Researcher: The target is a DUF3240 domain-containing protein from Alteromonadales: MFSSSLVFTFIVPKKHKDDVIDQLMLSDIASGFNIFPIMGYSKKHSAFSLEEQVRGYKDMLKFEVVIEQCELEKLKEELKLLFTTIKIRYWTTTITETGHL

The starting binder is a nanobody: EVQLLESGGGEVQPGGSLRLSCAASGFAVSDKLMSWYRQAPGKQREWVSHIFSSGITAYAESVKGRFTISRDNAKNTLYLQMSSLRAEDTAVYYCARLVRDEDFHEFVWGQGTLVTVKP

A model of the two together, with the target as the first chain:
């Protein structure tokens, strides 16, 4: 059986953690989400601070939110309220099956 | 005890301006997502604006460009500067703080302040 659910995944600088959590908790769409600390490596360092340029990465957070496909555009618009001045990378992954044991 | 007290409402002509204030106690306004909501007679309460703990601001489309949310951390006060007011802006305006719990989230609300835009 093929699910209509998606994992919506996006990456933000660590400093935005609480703002993103607040926005997701306000959303009627997200039933839950997971947060993963990551080291963001990039070949382009123009947006890195001097400290980040020395160590070669930014402290970032990856968020994963399970949603229905029909909710995707609304969730994107809700998150855009936070990020009017920066680009955030996102992608979606289809879910073949989801449930609870 | 957390308390929110709104003030600054009143009557104004179309095109006029008002500044609403929300004095907070029991927490620092800089540490929390703070919001303005409004409720016109006979309608559901609707979102107007957020200011996030980081200082990022967000606005409903109906008020974008006309309203400005801000805070004064030294006075522990949230503000809503309203300009170019229209009849549809008539409502009771509520200050709110988001409280997150491990099981749910909810707002703590002030008592509200009435804004009336007269013809």
């Amino acid at each position: 059986m093929f699910s209509s659910s998606l994992v919506f995944t996006f990456i933000v600088p660590k400093k935005h953690k609480d703002d993103v959590i607040d926005q997701l908790m306000l959303s009627d769409i997200a039933s839950g989400f997971n947060i993963f600390p990551i080291m963001g490596y990039s070949k382009k360092h123009s947006a890195f601070s001097l400290e980040e340029q020395v160590r070669g990465y930014k402290d970032m957070l990856k968020f994963e939110v399970v949603i229905e496909q029909c909710e995707l555009e609304k969730l994107k618009e809700e998150l855009k309220l936070l990020f009017t001045t920066i680009k955030i990378r996102y992608w979606t992954t289809t879910i073949t099956e989801t449930g609870h044991l | 005890e957390v308390q929110l007290l709104e003030s600054g409402g009143g009557e104004v002509q179309p095109g006029g301006s008002l500044r609403l204030s929300c004095a907070a106690s029991g927490f620092a306004v800089s540490d929390k997502l703070m919001s303005w909501y409004r409720q016109a007679p006979g309608k559901q309460r609707e979102w107007v604006s957020h200011i996030f703990s980081s200082g990022i601001t967000a606005y409903a489309e109906s008020v974008k460009g006309r309203f400005t949310i801000s805070r004064d951390n030294a006075k522990n006060t949230l503000y809503l500067q309203m300009s170019s007011l229209r009849a549809e802006d008539t409502a009771v305006y509520y200050c709110a703080r988001l409280v997150r719990d491990e099981d749910f989230h909810e707002f703590v609300w002030g008592q509200g302040t009435l804004v009336t835009v007269k013809p």

How does it sit, numbering each chain sequentially rather than by an antibody scheme?

Modeller: Every structure and effect on binding here is computed, not measured. The nanobody covers a helical patch with acidic and hydrophobic parts. In CDR2, F52 lies against target D19 and L82, S53 and S54 hydrogen-bond to D19, and I56 touches L82. Framework W47 and A58 meet target L81, while L33 in CDR1 meets target D22.

In CDR3, R100 rests on target I21 and forms a salt bridge with D22, and H105 contacts target M25. Binder H50, L98 and F107 gather around target L26.

Researcher: The first round swaps F to G at position 52 and S to G at position 53. Both old side chains contact target D19, and the ring also reaches L82. What happens?

Modeller: The pair is predicted to impair binding severely, and no reliable pose emerges. Glycine removes both side chains and may loosen CDR2, though neither swap can be blamed alone.

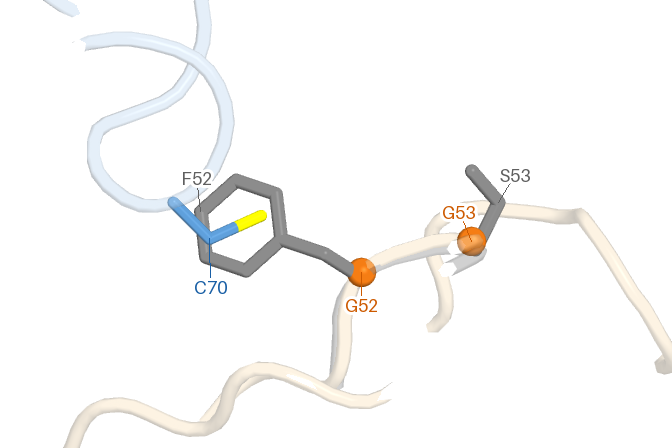
F to G at position 52 and S to G at position 53, with the old binder overlaid on the new pose, old side chains gray, new residues orange and target C70 blue. Each close-up shows one of several predicted models, with close polar atoms joined by dashes; the discussion ignores those that don't recur across predictions.

Researcher: What about F to L at position 52, over target D19 and L82, with A to N at position 58, against target L81?

Modeller: This scores far below the start, with the binder's placement uncertain. Leucine lacks the flat ring, and asparagine brings a polar amide to a hydrophobic contact. Either could be costly.

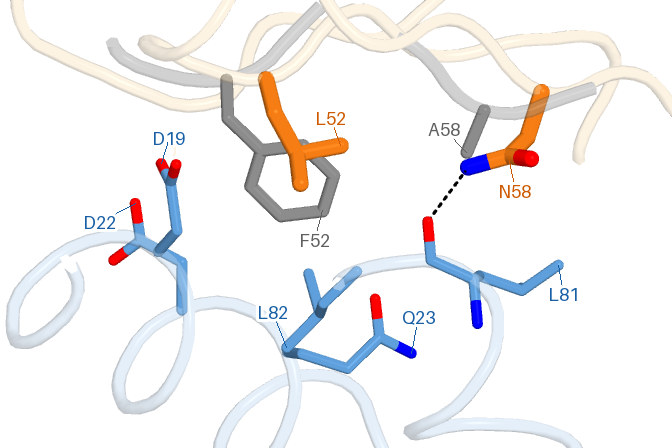
F to L at position 52 and A to N at position 58, with target D19, D22, Q23, L81 and L82.

Researcher: And S to R at position 53, where serine hydrogen-bonds to target D19?

Modeller: That is predicted to improve binding and becomes the current lead. R53 lies against target D18, forms salt bridges with D18 and D22, and hydrogen-bonds to D19 through its backbone. A long, positive side chain probably suits this acidic cluster.

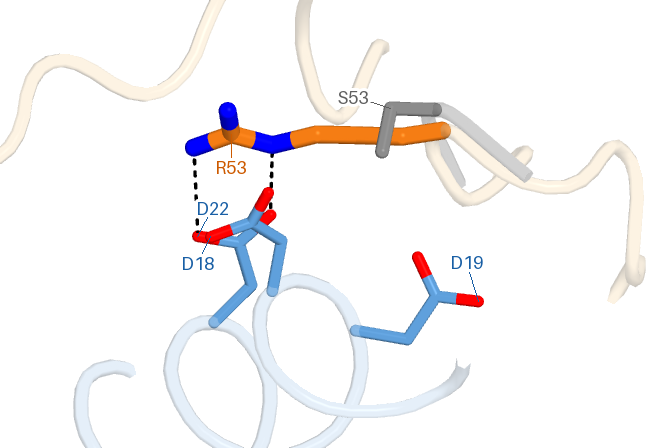
S to R at position 53, with target D18, D19 and D22.

Researcher: How does F to R at position 52 fare, replacing the ring on target D19 and L82?

Modeller: It is a far poorer predicted binder than the current lead, without a dependable pose. Despite the nearby acid, this position seems to need ring packing more than positive charge.

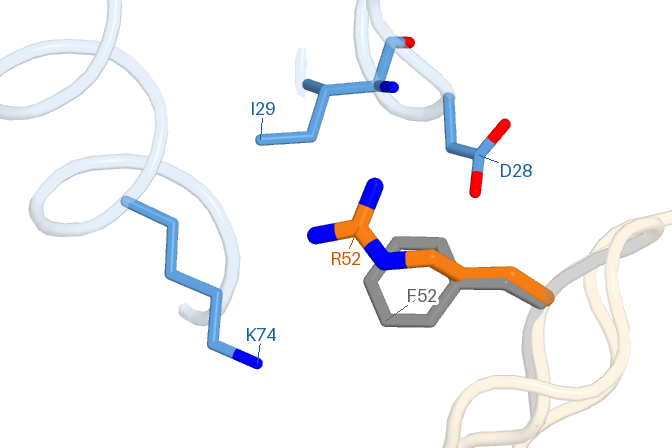
F to R at position 52, with the old binder overlaid on the new pose and target D28, I29 and K74.

Researcher: Take R to K at position 53, where arginine pairs with target D18 and D22.

Modeller: The swap is predicted to be harmless but no gain, so arginine stays. Lysine keeps the packing and salt bridge with target D18 while losing the bonds to D19 and D22. A positive charge reaching D18 may be what matters most.

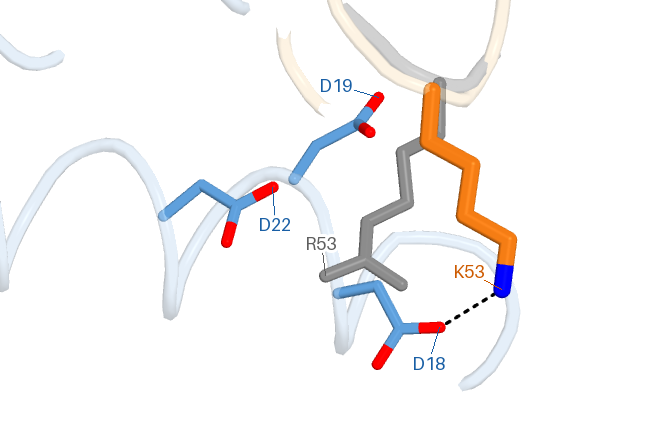
R to K at position 53, with target D18, D19 and D22.

Researcher: Suppose F to R at position 52 comes with I to F at position 56. Both old residues touch target L82, and F52 also meets D19.

Modeller: The calculation strongly disfavors that and cannot place the binder reliably. A ring at 56 apparently does not make up for the one lost at 52.

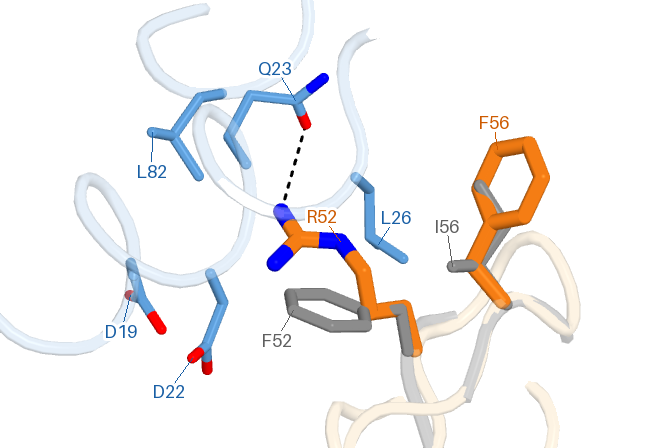
F to R at position 52 and I to F at position 56, with the old binder overlaid on the new pose and target D19, D22, Q23, L26 and L82.

Researcher: In the current lead, binder L33 touches target D22 and L26. What does L to N at position 33 do?

Modeller: It is predicted to be very harmful. There is no trustworthy pose to inspect, but a polar amide may be a poor substitute for leucine against target L26.

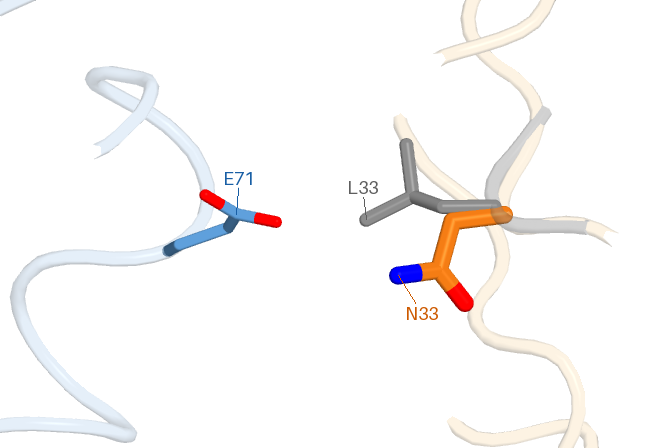
L to N at position 33, with the old binder overlaid on the new pose and target E71.

Researcher: Consider S to H at position 54, where both backbone and side chain hydrogen-bond to target D19.

Modeller: It scores below the current lead. H54 keeps a hydrogen bond to target D19 and touches H16, while binder R53 gains contacts with target D18 and D19. The backbone bond from 54 disappears, however, so serine may fit this turn better.

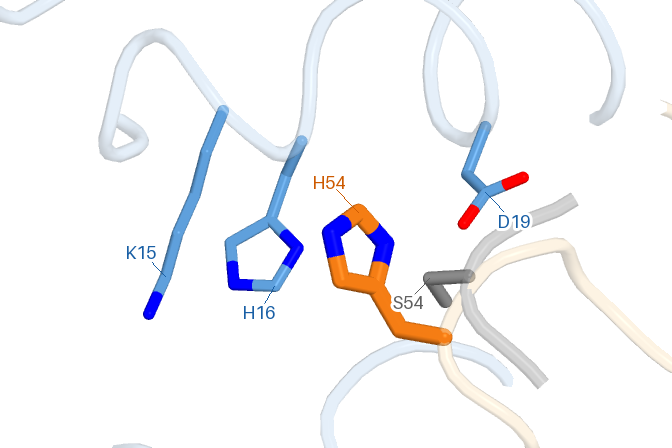
S to H at position 54, with target K15, H16 and D19.

Researcher: This round pairs F to T at position 52 with D to N at position 101. The ring covers target D19 and L82, while the aspartate only grazes target M25.

Modeller: Predicted binding is greatly impaired, and the pose is unresolved. Losing the ring is the likelier cause, although this round does not separate the swaps.

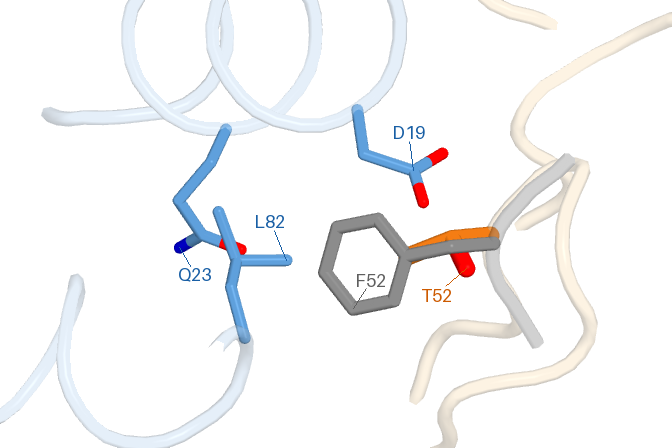
F to T at position 52, with target D19, Q23 and L82.

Researcher: What of L to R at position 33, beside target D22 and L26, with F to W at position 52, on target D19 and L82?

Modeller: That is a much poorer predicted binder, with no convincing placement. Arginine may disrupt hydrophobic packing, or tryptophan may be too bulky. Their separate effects are unknown.

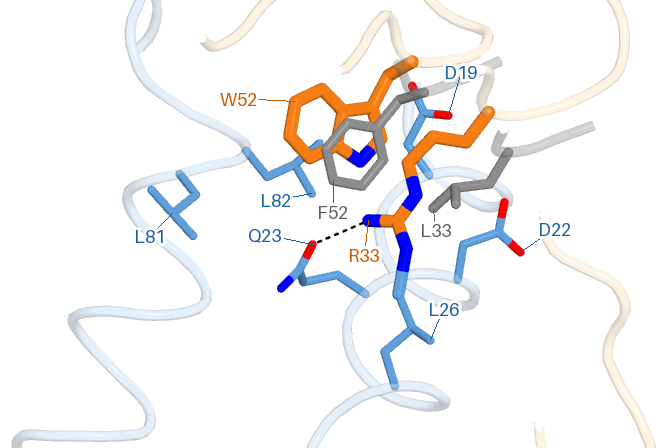
L to R at position 33 and F to W at position 52, with target D19, D22, Q23, L26, L81 and L82.

Researcher: Now R to I at position 53 and S to D at position 54. The arginine pairs with target D18 and D22, and both residues bond to D19.

Modeller: The calculation disfavors the pair. I53 touches target D19 and keeps the backbone bond but cannot form salt bridges, while D54 puts negative charge beside D19. Binder H50 and I56 also lose their packing, though F52 and L98 gain some. A poorer charge match plausibly explains the drop.

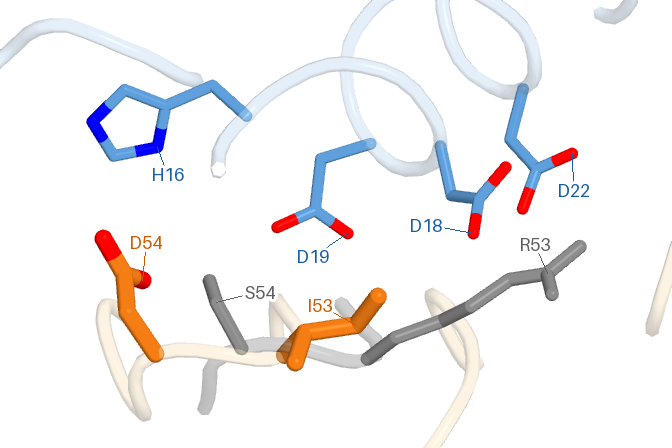
R to I at position 53 and S to D at position 54, with target H16, D18, D19 and D22.

Researcher: And F to Y at position 52, again over target D19 and L82?

Modeller: This is predicted to be helpful, so Y52 joins R53 in the current lead. Tyrosine keeps both contacts and adds packing and a hydrogen bond with target Q23. Binder H105 also gains a bond to the backbone of target L26. The ring probably preserves the fit while its hydroxyl reaches a polar partner.

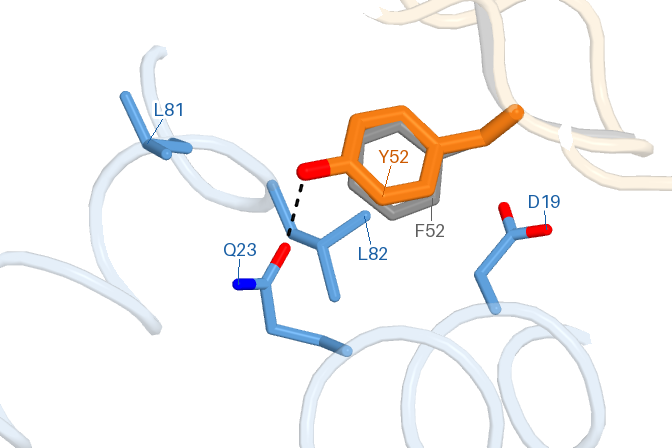
F to Y at position 52, with target D19, Q23, L81 and L82.

Researcher: CDR3 takes L to Y at position 98 and R to Y at position 100. The leucine touches target D22 and L26. The arginine forms salt bridges with target D18 and D22, bonds to the D18 backbone, and lies on I21 and M25.

Modeller: Together they score above the current lead, and both carry forward. Y98 rests on target M25 and L26 and hydrogen-bonds to their backbones. Y100 covers target I21, D22 and M25 and hydrogen-bonds to D22. These contacts seem to outweigh losing the salt bridges and binder H105's hold on target L26, but neither swap earns the credit alone.

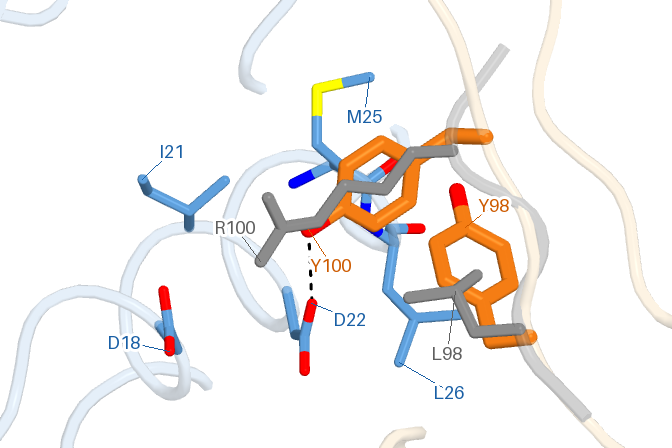
L to Y at position 98 and R to Y at position 100, with target D18, I21, D22, M25 and L26.

Researcher: What follows from F to W at position 107, which leans on target L26?

Modeller: It scores about level, so F107 stays. Tryptophan touches the same leucine, and its larger ring appears to add nothing.

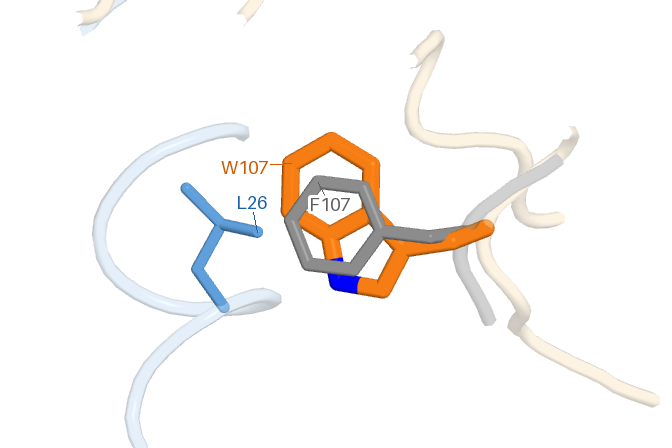
F to W at position 107, with target L26.

Researcher: How about Y to R at position 98, where tyrosine both covers and bonds to target M25 and L26?

Modeller: That is predicted to impair binding. R98 keeps only the bond to the target M25 backbone. Binder Y100 loses its packing against target D22, although R53 gains a salt bridge with D18. This hydrophobic spot probably prefers a ring or leucine to a charged group.

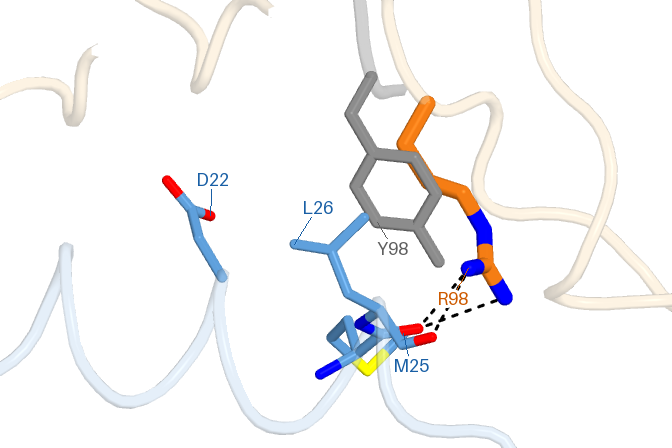
Y to R at position 98, with target D22, M25 and L26.

Researcher: With those tyrosines in place, what does S to H at position 54 do? Serine still bonds to target D19 through backbone and side chain.

Modeller: It is again a poorer predicted binder. Histidine touches and hydrogen-bonds to target D19 but loses the backbone bond, which again suggests that a small residue fits better.

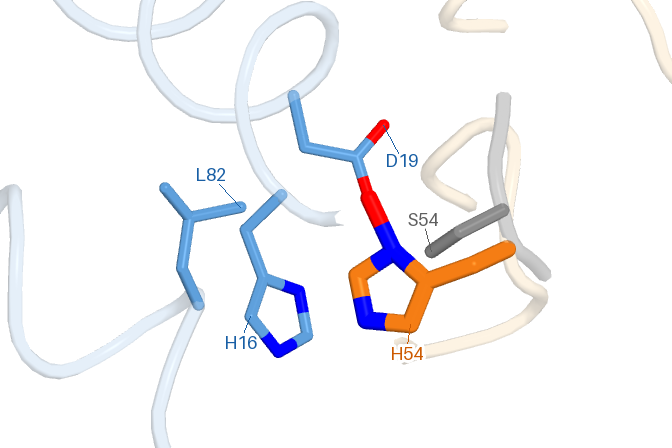
S to H at position 54, with target H16, D19 and L82.

Researcher: What about K to Y at position 32 with E to G at position 106? Neither old residue contacts the target consistently.

Modeller: The calculation favors the pair, which joins the current lead. Neither new residue makes lasting contact either. Binder H105 gains a bond to the target M25 backbone, and Y52 loses packing against target Q23 while keeping its hydrogen bond. These shifts do not clearly explain the gain.

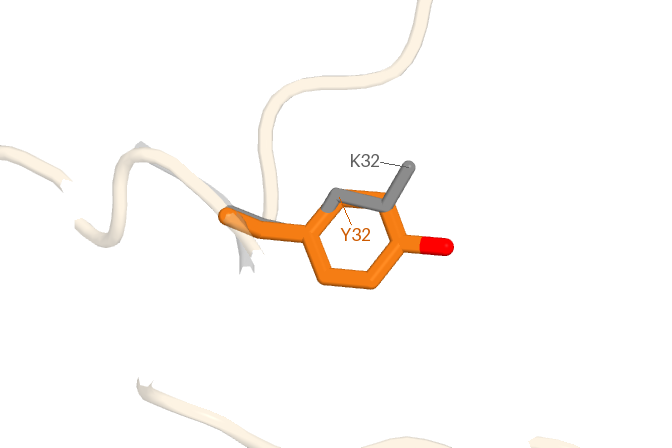
K to Y at position 32, with no target residue near enough to draw.

Researcher: Which design ranks highest overall?

Modeller: The one carrying Y32, Y52, R53, Y98, Y100 and G106, a far better predicted binder than the start, with a confidently modelled interface: EVQLLESGGGEVQPGGSLRLSCAASGFAVSDYLMSWYRQAPGKQREWVSHIYRSGITAYAESVKGRFTISRDNAKNTLYLQMSSLRAEDTAVYYCARYVYDEDFHGFVWGQGTLVTVKP

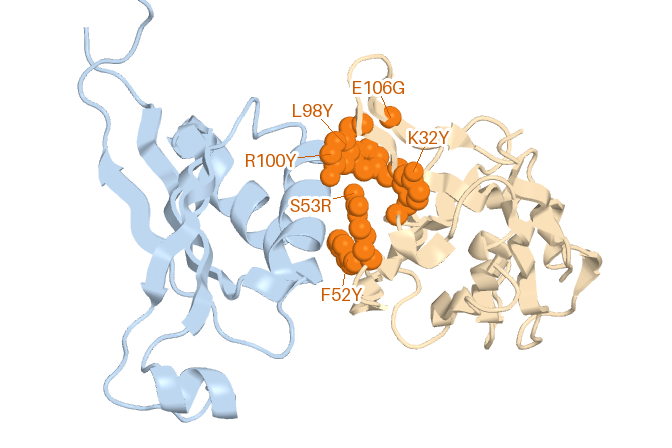
The whole final complex, with the target pale blue, the binder pale orange and side chains that differ from the start as orange spheres.

Researcher: So what does this target want from a binder?

Modeller: In CDR2, the predictions favor tyrosine at 52, spanning target D19, Q23 and L82, arginine or lysine at 53 by the acidic cluster, and a small serine at 54 bonding to D19. In CDR3, they favor tyrosines together at 98 and 100, combining packing and hydrogen bonds across target I21, D22, M25 and L26. Leucine suits binder position 33, and phenylalanine or tryptophan serves at 107. Y32 and G106 are favored as a pair, for unclear reasons.

They disfavor losing the ring at 52, asparagine at 33, histidine at 54, and isoleucine at 53 combined with aspartate at 54. Although the patch is acidic, positive charge needs careful placement: arginine is favored at 53 but disfavored at 52 and 98, where the binder also covers hydrophobic side chains.